Design review of a minibinder against an Oxalobacter DUF4376 protein

The target was a DUF4376 domain-containing protein from Oxalobacter, possibly a single domain of it. Its binding site combined a strand with a neighbouring helix and loop.

Target sequence: MKYGIAINGKFALINEDENRIRKTITLCMPQYSAAQIKTYDDSEVEQGHDGNWYEKGHAPQRPLEEIKVAKLIELGTAFEKASQTAHCLSSAGFEINADEKANRNIEGLVLVLKPEESTLFRSYDNSFHKVTKEQLEMMRKEIAVNSQRLCQIKWQIEAAIDVAETLDELNAINVAF

Starting binder, 63 residues: MSLRKQLRMNQQFVVDGKDLLRTVTFSKASEAQVRIKVRNAEDNIIMLQAMIDLGMAEGQPDD

Structure prediction before any mutation:
């Protein structure tokens, strides 16, 4: 249960303790009276995007341009996370890390191995596998293909956000990699 | 009203007003109004204490 005074659907003040509302009126807001205090359950109130509280259905809608900016920020954060935790199945028969550090580590191994040499390689699930230089060279290509796939998904979502003309269209865009 | 009672009332107002700011959810405009009233009471405390320190409360009743 909440108690509050709403003016045109916007709460001037709201609290779970009616006595705090009464005290506020007496001390700070004598333009209001106890007769204006209404009782609400949690389903009858909502918080707007601006941080203010409203009677249900009275919160202002966000401008479409503002929602697009928020969606682009969400996309950028999701892309960074997908890039930093990237992994892919290798032709070597196991899942490998596919982030930038993994690419650089494999590059270093390829540089130091002789054509016939093998080395121990730690997979995405932390198991160890004996791998050849040729397998490591293929892993670099596989990581690059995976990185390009992530970029193309990002670009497609960016284009969808850019051309969207309604809130429904924006809300239908799934930011996922 | 005596200066010492005015001081106590303003001190109590600051305590109460800060508690309400911490516990009640206000619109941004209403919150600003309460913060202004608390600031004014804080300024009154400074002024009233200075007047009492200068001896201006002598002879007033304790109420």
């Amino acid at each position: 249960m909440k108690y509050g005074i709403a003016i045109n659907g916007k709460f001037a003040l709201i609290n779970e303790d009616e006595n705090r509302i009464r005290k506020t009126i007496t001390l700070c807001m004598p333009q209001y009276s106890a007769a204006q205090i209404k009782t609400y359950d949690d389903s009858e109130v909502e918080q707007g995007h601006d941080g203010n509280w409203y009677e249900k259905g009275h919160a202002p809608q966000r401008p479409l341009e503002e929602i697009k900016v928020a969606k682009l920020i969400e996309l950028g954060t999701a892309f960074e996370k997908a890039s930093q935790t990237a992994h892919c199945l290798s032709s070597a028969g196991f899942e490998i890390n596919a982030d930038e550090k993994a690419n650089r580590n494999i590059e270093g191994l390829v540089l130091v191995l002789k054509p016939e040499e093998s080395t121990l390689f730690r997979s995405y699930d932390n198991s160890f596998h004996k791998v050849t230089k040729e397998q490591l060279e293929m892993m670099r290509k596989e990581i690059a293909v995976n990185s390009q796939r992530l970029c193309q998904i990002k670009w497609q979502i960016e284009a969808a956000i850019d051309v969207a003309e309604t809130l429904d269209e924006l809300n239908a865009i799934n930011v996922a990699f | 009203m005596s200066l010492r009672k005015q001081l106590r009332m303003n001190q109590q107002f600051v305590v109460d007003g800060k508690d309400l700011l911490r516990t009640v959810t206000f619109s941004k405009a209403s919150e600003a109004q309460v913060r202004i009233k608390v600031r004014n009471a804080e300024d009154n405390i400074i002024m009233l204490q200075a007047m009492i320190d200068l001896g201006m409360a002598e002879g007033q009743p304790d109420d």

The binder began with its first helix against target R20, K23, T24, L27 and C28. The loop that followed paired with the target strand at A12 and I14, and the second helix lay against target C28 and M29.

All structures and outcomes here were computed, and no affinity was measured. Each candidate was made from the best design so far, called the reference, and compared with it. Mutations always refer to the binder.

1. In a word, the prediction for T23->Y was worse, and by a wide margin. In the first helix, T23 had packed against target R20 and hydrogen-bonded to it, with a backbone hydrogen bond to target N15 as well. The candidate could not be placed reliably on the target, perhaps because the ring was too bulky for a spot suited to a small polar group. T23 stayed.

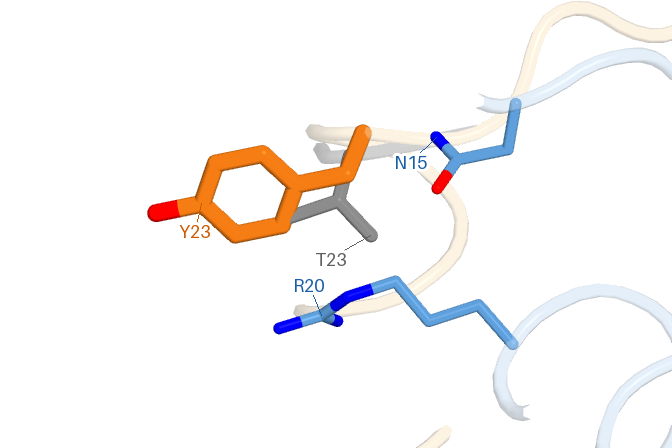
T23->Y overlaid on the reference pose, with the old side chain in gray, the new one in orange and target N15 and R20 in blue. Here and below, any dashes link polar atoms that lie close in one sampled model; a bond that most other predictions lack is treated as absent in the text.

2. Once D16->V was made, the binder was predicted to grip more loosely than the reference. Valine kept this first-helix position against target L27 but gave up the packing and salt bridge with target K23, a likely cause of the decline. Elsewhere, binder Q33 gained a hydrogen bond to target Q31, and binder K28 lost its backbone hydrogen bond to target N52. D16 was retained.

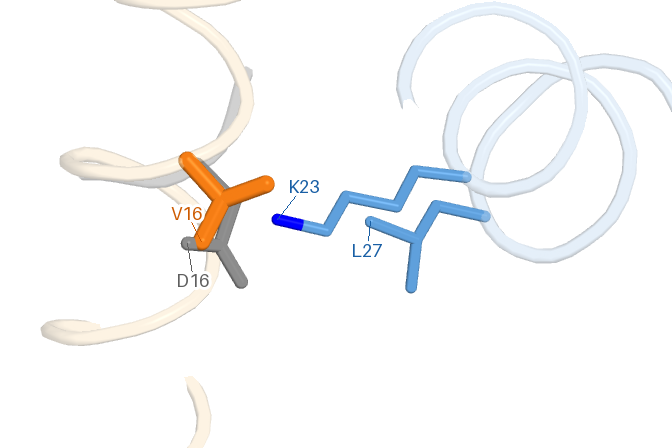
D16->V beside target K23 and L27.

3. S30->L was flagged for a large predicted loss of affinity. Early in the second helix, S30 had hydrogen-bonded to the backbone of target A12 and rested against target M29. Leucine has no hydroxyl and needs more room, and either difference might explain why no dependable binding mode emerged. The mutation was dropped.

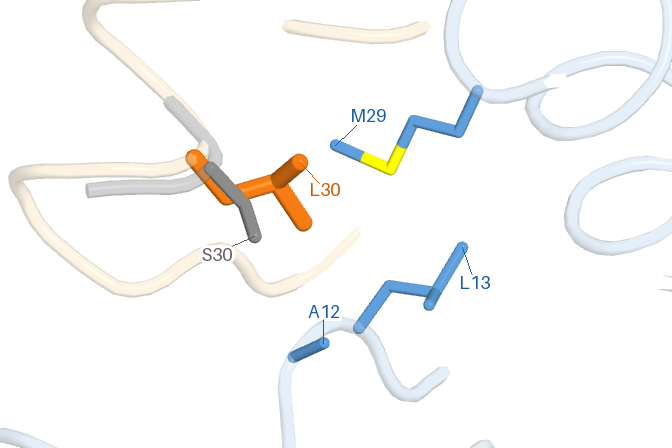
S30->L overlaid on the reference pose, with target A12, L13 and M29.

4. Judging by the model, F26->W probably left the binder holding far less tightly. From the loop, F26 had touched target L13, T24 and M29, spanning the strand and helix sides of the site. With tryptophan the binder's position became uncertain, suggesting that this largely nonpolar patch could not take a bigger ring. F26 stayed.

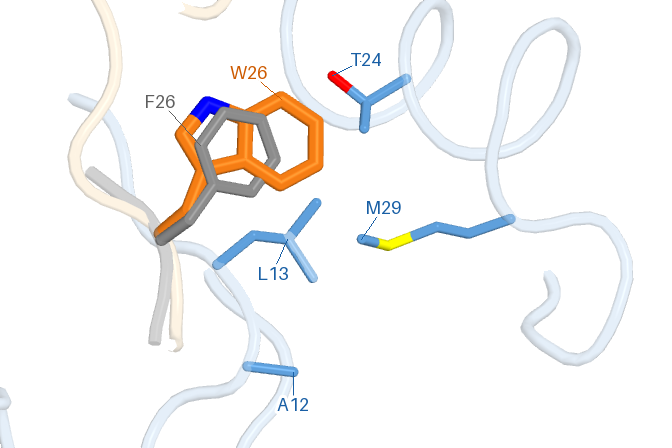
F26->W overlaid on the reference pose, with target A12, L13, T24 and M29.

5. The short verdict on S27->L was a much worse prediction. Loop residue S27 had lain against target A12, their backbones joined by a hydrogen bond. Leucine could in principle make the same bond, but no reliable complex was found, so its bulk may have obstructed the close approach that pairing requires. The reference stood.

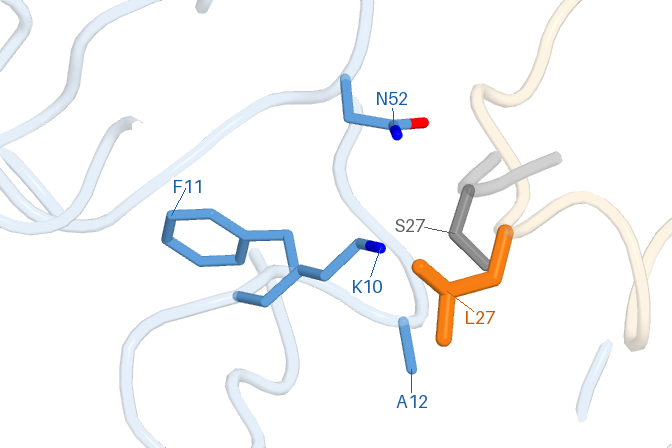
S27->L with target K10, F11, A12 and N52.

6. With L20->Q in place, the expected grip was far looser than the reference's. L20, in the first helix, had packed against target R20, K23 and T24. A long side chain ending in a polar amide may have fitted poorly among them, though the candidate's placement was too uncertain to show this. L20 was kept.

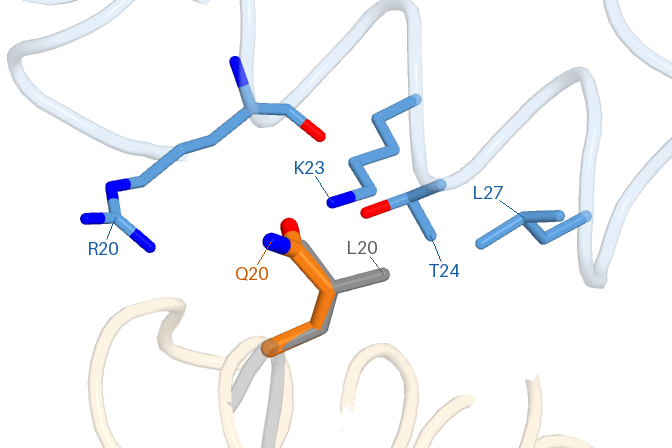
L20->Q overlaid on the reference pose, with target R20, K23, T24 and L27.

7. The flag on A29->E was a predicted affinity gain. Alanine at this second-helix position had made no lasting contact with the target, whereas glutamate formed a salt bridge with target K10. Reaching a complementary charge from an unused position plausibly accounted for the gain. This candidate became the reference.

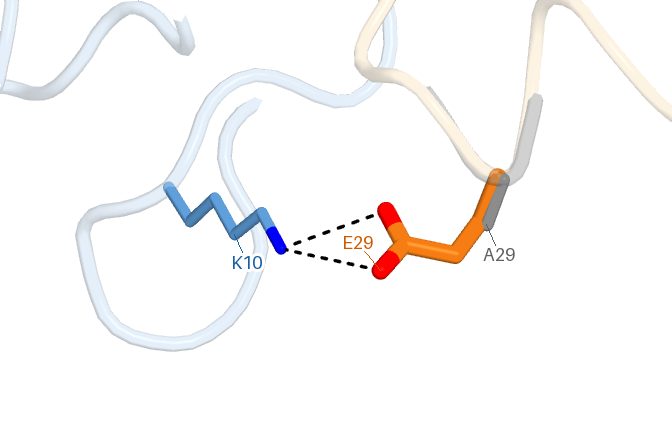
A29->E beside target K10.

8. L20->S probably left binding about as tight, according to the model. Serine lost leucine's contact with target K23, but stayed against target T24 and hydrogen-bonded to it. Binder V24 picked up packing with target L13 and binder K37 a hydrogen bond to the backbone of target C28, while binder S30 lost its contacts with target A12 and M29. These changes may have cancelled out, and polarity alone evidently did not explain the glutamine result. The reference kept L20.

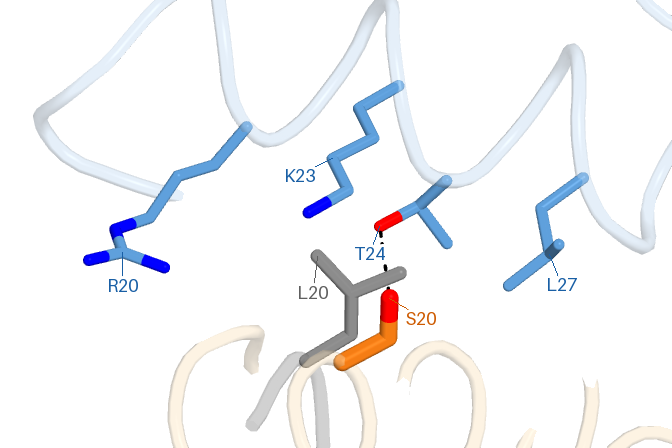
L20->S with target R20, K23, T24 and L27.

9. Summed up briefly, the computed result for S27->N was far worse. Where serine had paired with target A12, asparagine gave no trustworthy arrangement of the complex. Since a polar and a nonpolar replacement had both fared badly, size or shape seemed the likelier constraint. S27 stayed.

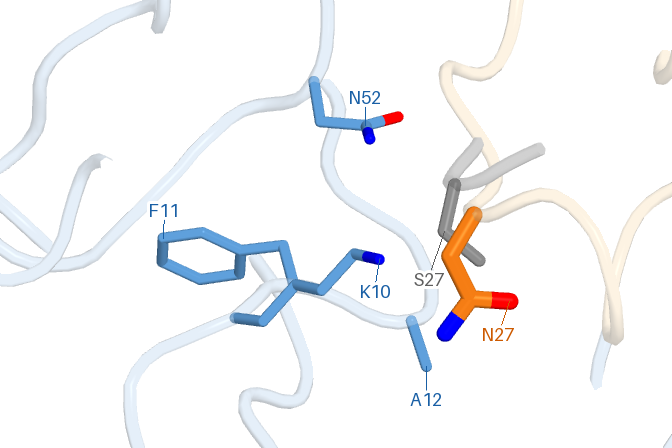
S27->N with target K10, F11, A12 and N52.

10. After V15->E, the binder was expected to hold the target about as firmly as the reference did. Neither side chain at this first-helix position engaged the target consistently, so the added charge apparently had no partner. The mutation was not carried forward.

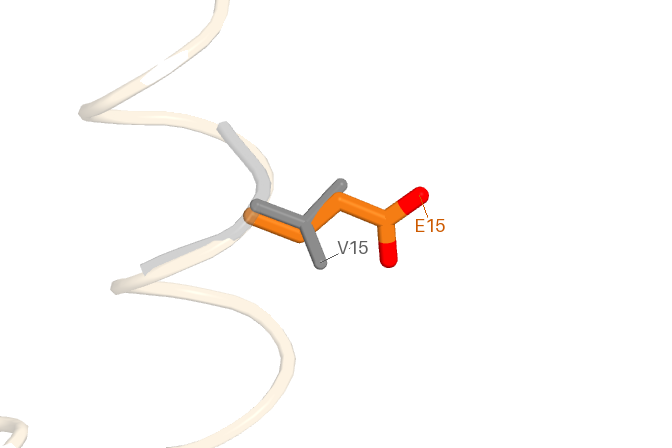
V15->E, with no target residue near enough to draw.

11. D16->I drew a flag for a predicted affinity loss. Isoleucine preserved the packing against both target K23 and L27, but could not form the salt bridge to K23. Together with the valine result, this pointed to aspartate's charge as the useful feature. D16 remained.

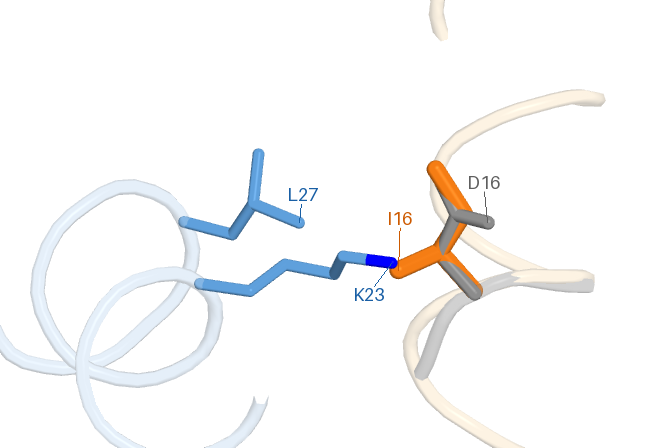
D16->I beside target K23 and L27.

12. On the computed evidence, K28->N probably tightened binding. At the start of the second helix, asparagine kept the backbone hydrogen bond to target N52 and lost the bond that lysine had made to the backbone of target D50. Binder K37 meanwhile gained a hydrogen bond to the backbone of target C28. Asparagine often stabilizes the beginning of a helix, which may have helped, but the contacts alone did not settle the cause. The new reference carried A29->E + K28->N.

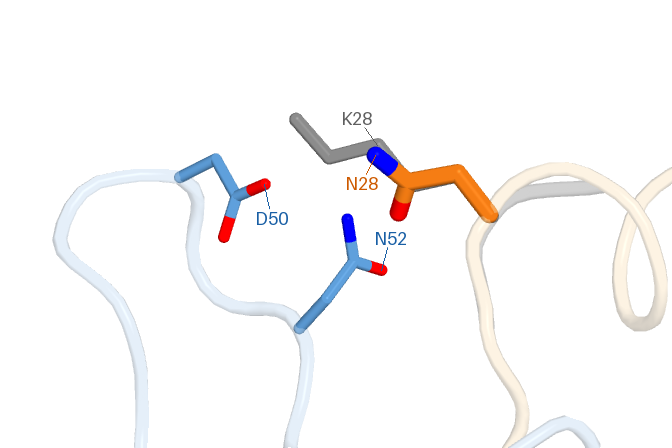
K28->N beside target D50 and N52.

13. One word covered the prediction for N44->D: neutral. Farther along the second helix, neither asparagine nor aspartate made a persistent contact with the target, which presumably explained why the change in charge mattered little. The reference was unchanged.

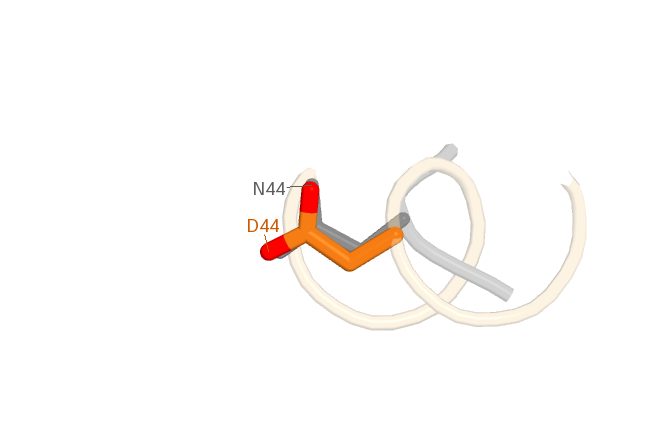
N44->D, with no target residue close enough to show.

14. Once F26->V was introduced, the modelled grip was much weaker than the reference's. The binder no longer had a well-defined position, and valine was probably too short to span target L13, T24 and M29 as phenylalanine had. With larger and smaller replacements both disfavored, this patch appeared to need a close match in shape. F26 was retained.

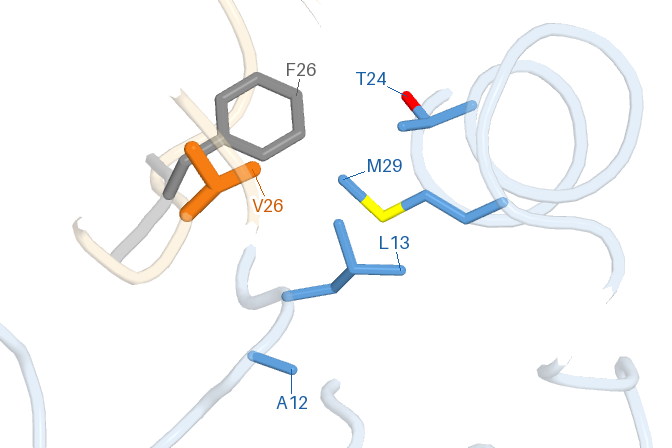
F26->V overlaid on the reference pose, with target A12, L13, T24 and M29.

15. K37->L was flagged as a gain in predicted affinity. In the second helix, lysine had both packed against target C28 and hydrogen-bonded to its backbone, and leucine kept only the packing. No new contact explained the gain, though a nonpolar side chain may have suited the cysteine's surroundings better than a flexible, charged one. The mutation joined the reference.

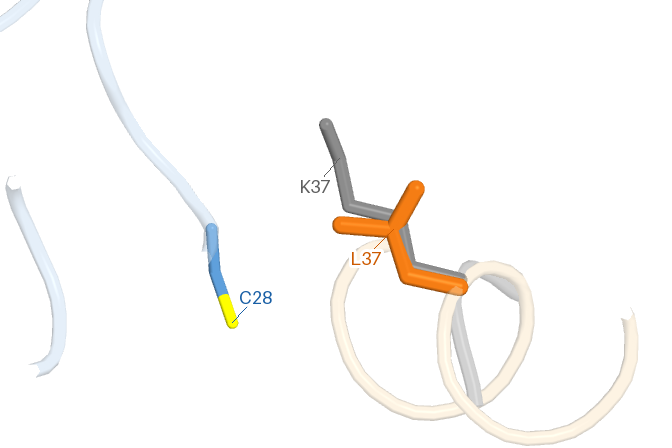
K37->L beside target C28.

16. K5->R most likely left the binder attached about as tightly, by the model's estimate. The swap preserved a positive charge early in the first helix, where neither residue was in steady contact with the target. K5 stayed.

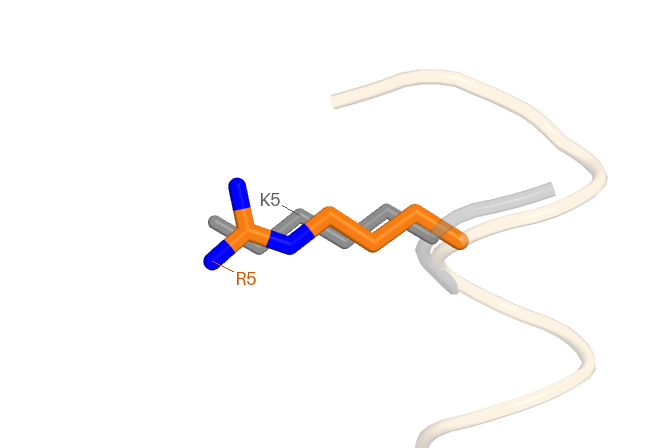
K5->R, with no target residue within drawing range.

17. In a word, V34->I was predicted to be neutral. Both side chains packed against target C28 from the second helix, so the extra carbon seemed to be accommodated without finding a new partner. V34 was kept.

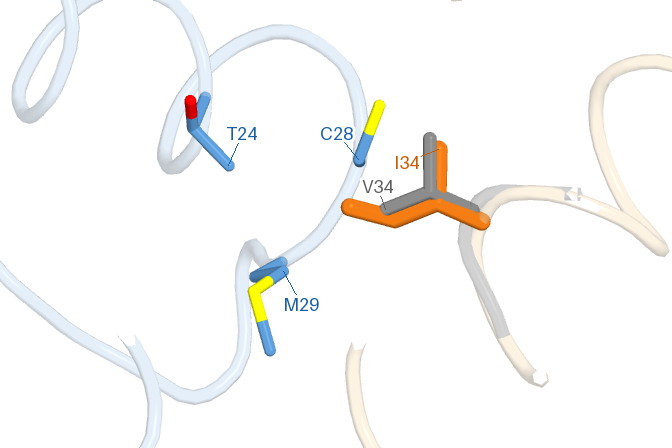
V34->I with target T24, C28 and M29.

The best design overall carried K28->N + A29->E + K37->L. It was predicted to be far better than the starting binder, and its interface was modelled with confidence.

Final sequence: MSLRKQLRMNQQFVVDGKDLLRTVTFSNESEAQVRILVRNAEDNIIMLQAMIDLGMAEGQPDD

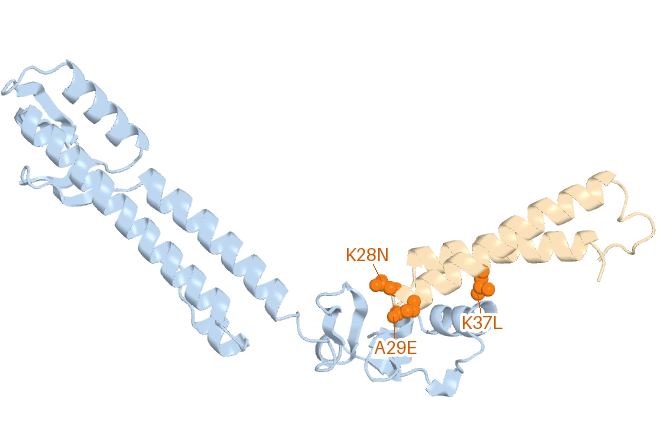
The final complex, with the target in pale blue, the binder in pale orange and the side chains changed from the start as orange spheres.

For this target, the predictions favored a binder loop whose T25 and S27 paired, backbone to backbone, with target I14 and A12, and whose F26 lay against target L13, T24 and M29. Around that phenylalanine they preferred small hydroxyl-bearing residues at binder positions 23, 27 and 30. Every larger replacement tried at those three positions was heavily penalized, as was tryptophan or valine at 26.

Beyond the loop, they favored acidic residues at binder positions 16 and 29, facing target K23 and K10, and asparagine over lysine at 28. Nonpolar side chains at binder 13, 34 and 37 covered target C28, with leucine preferred to lysine at 37 and valine or isoleucine acceptable at 34. Binder position 20 accepted leucine or serine, but the predictions argued against glutamine there, and against trading the charge at 16 for a hydrophobic group. The mutations away from the interface, at binder 5, 15 and 44, offered no predicted benefit.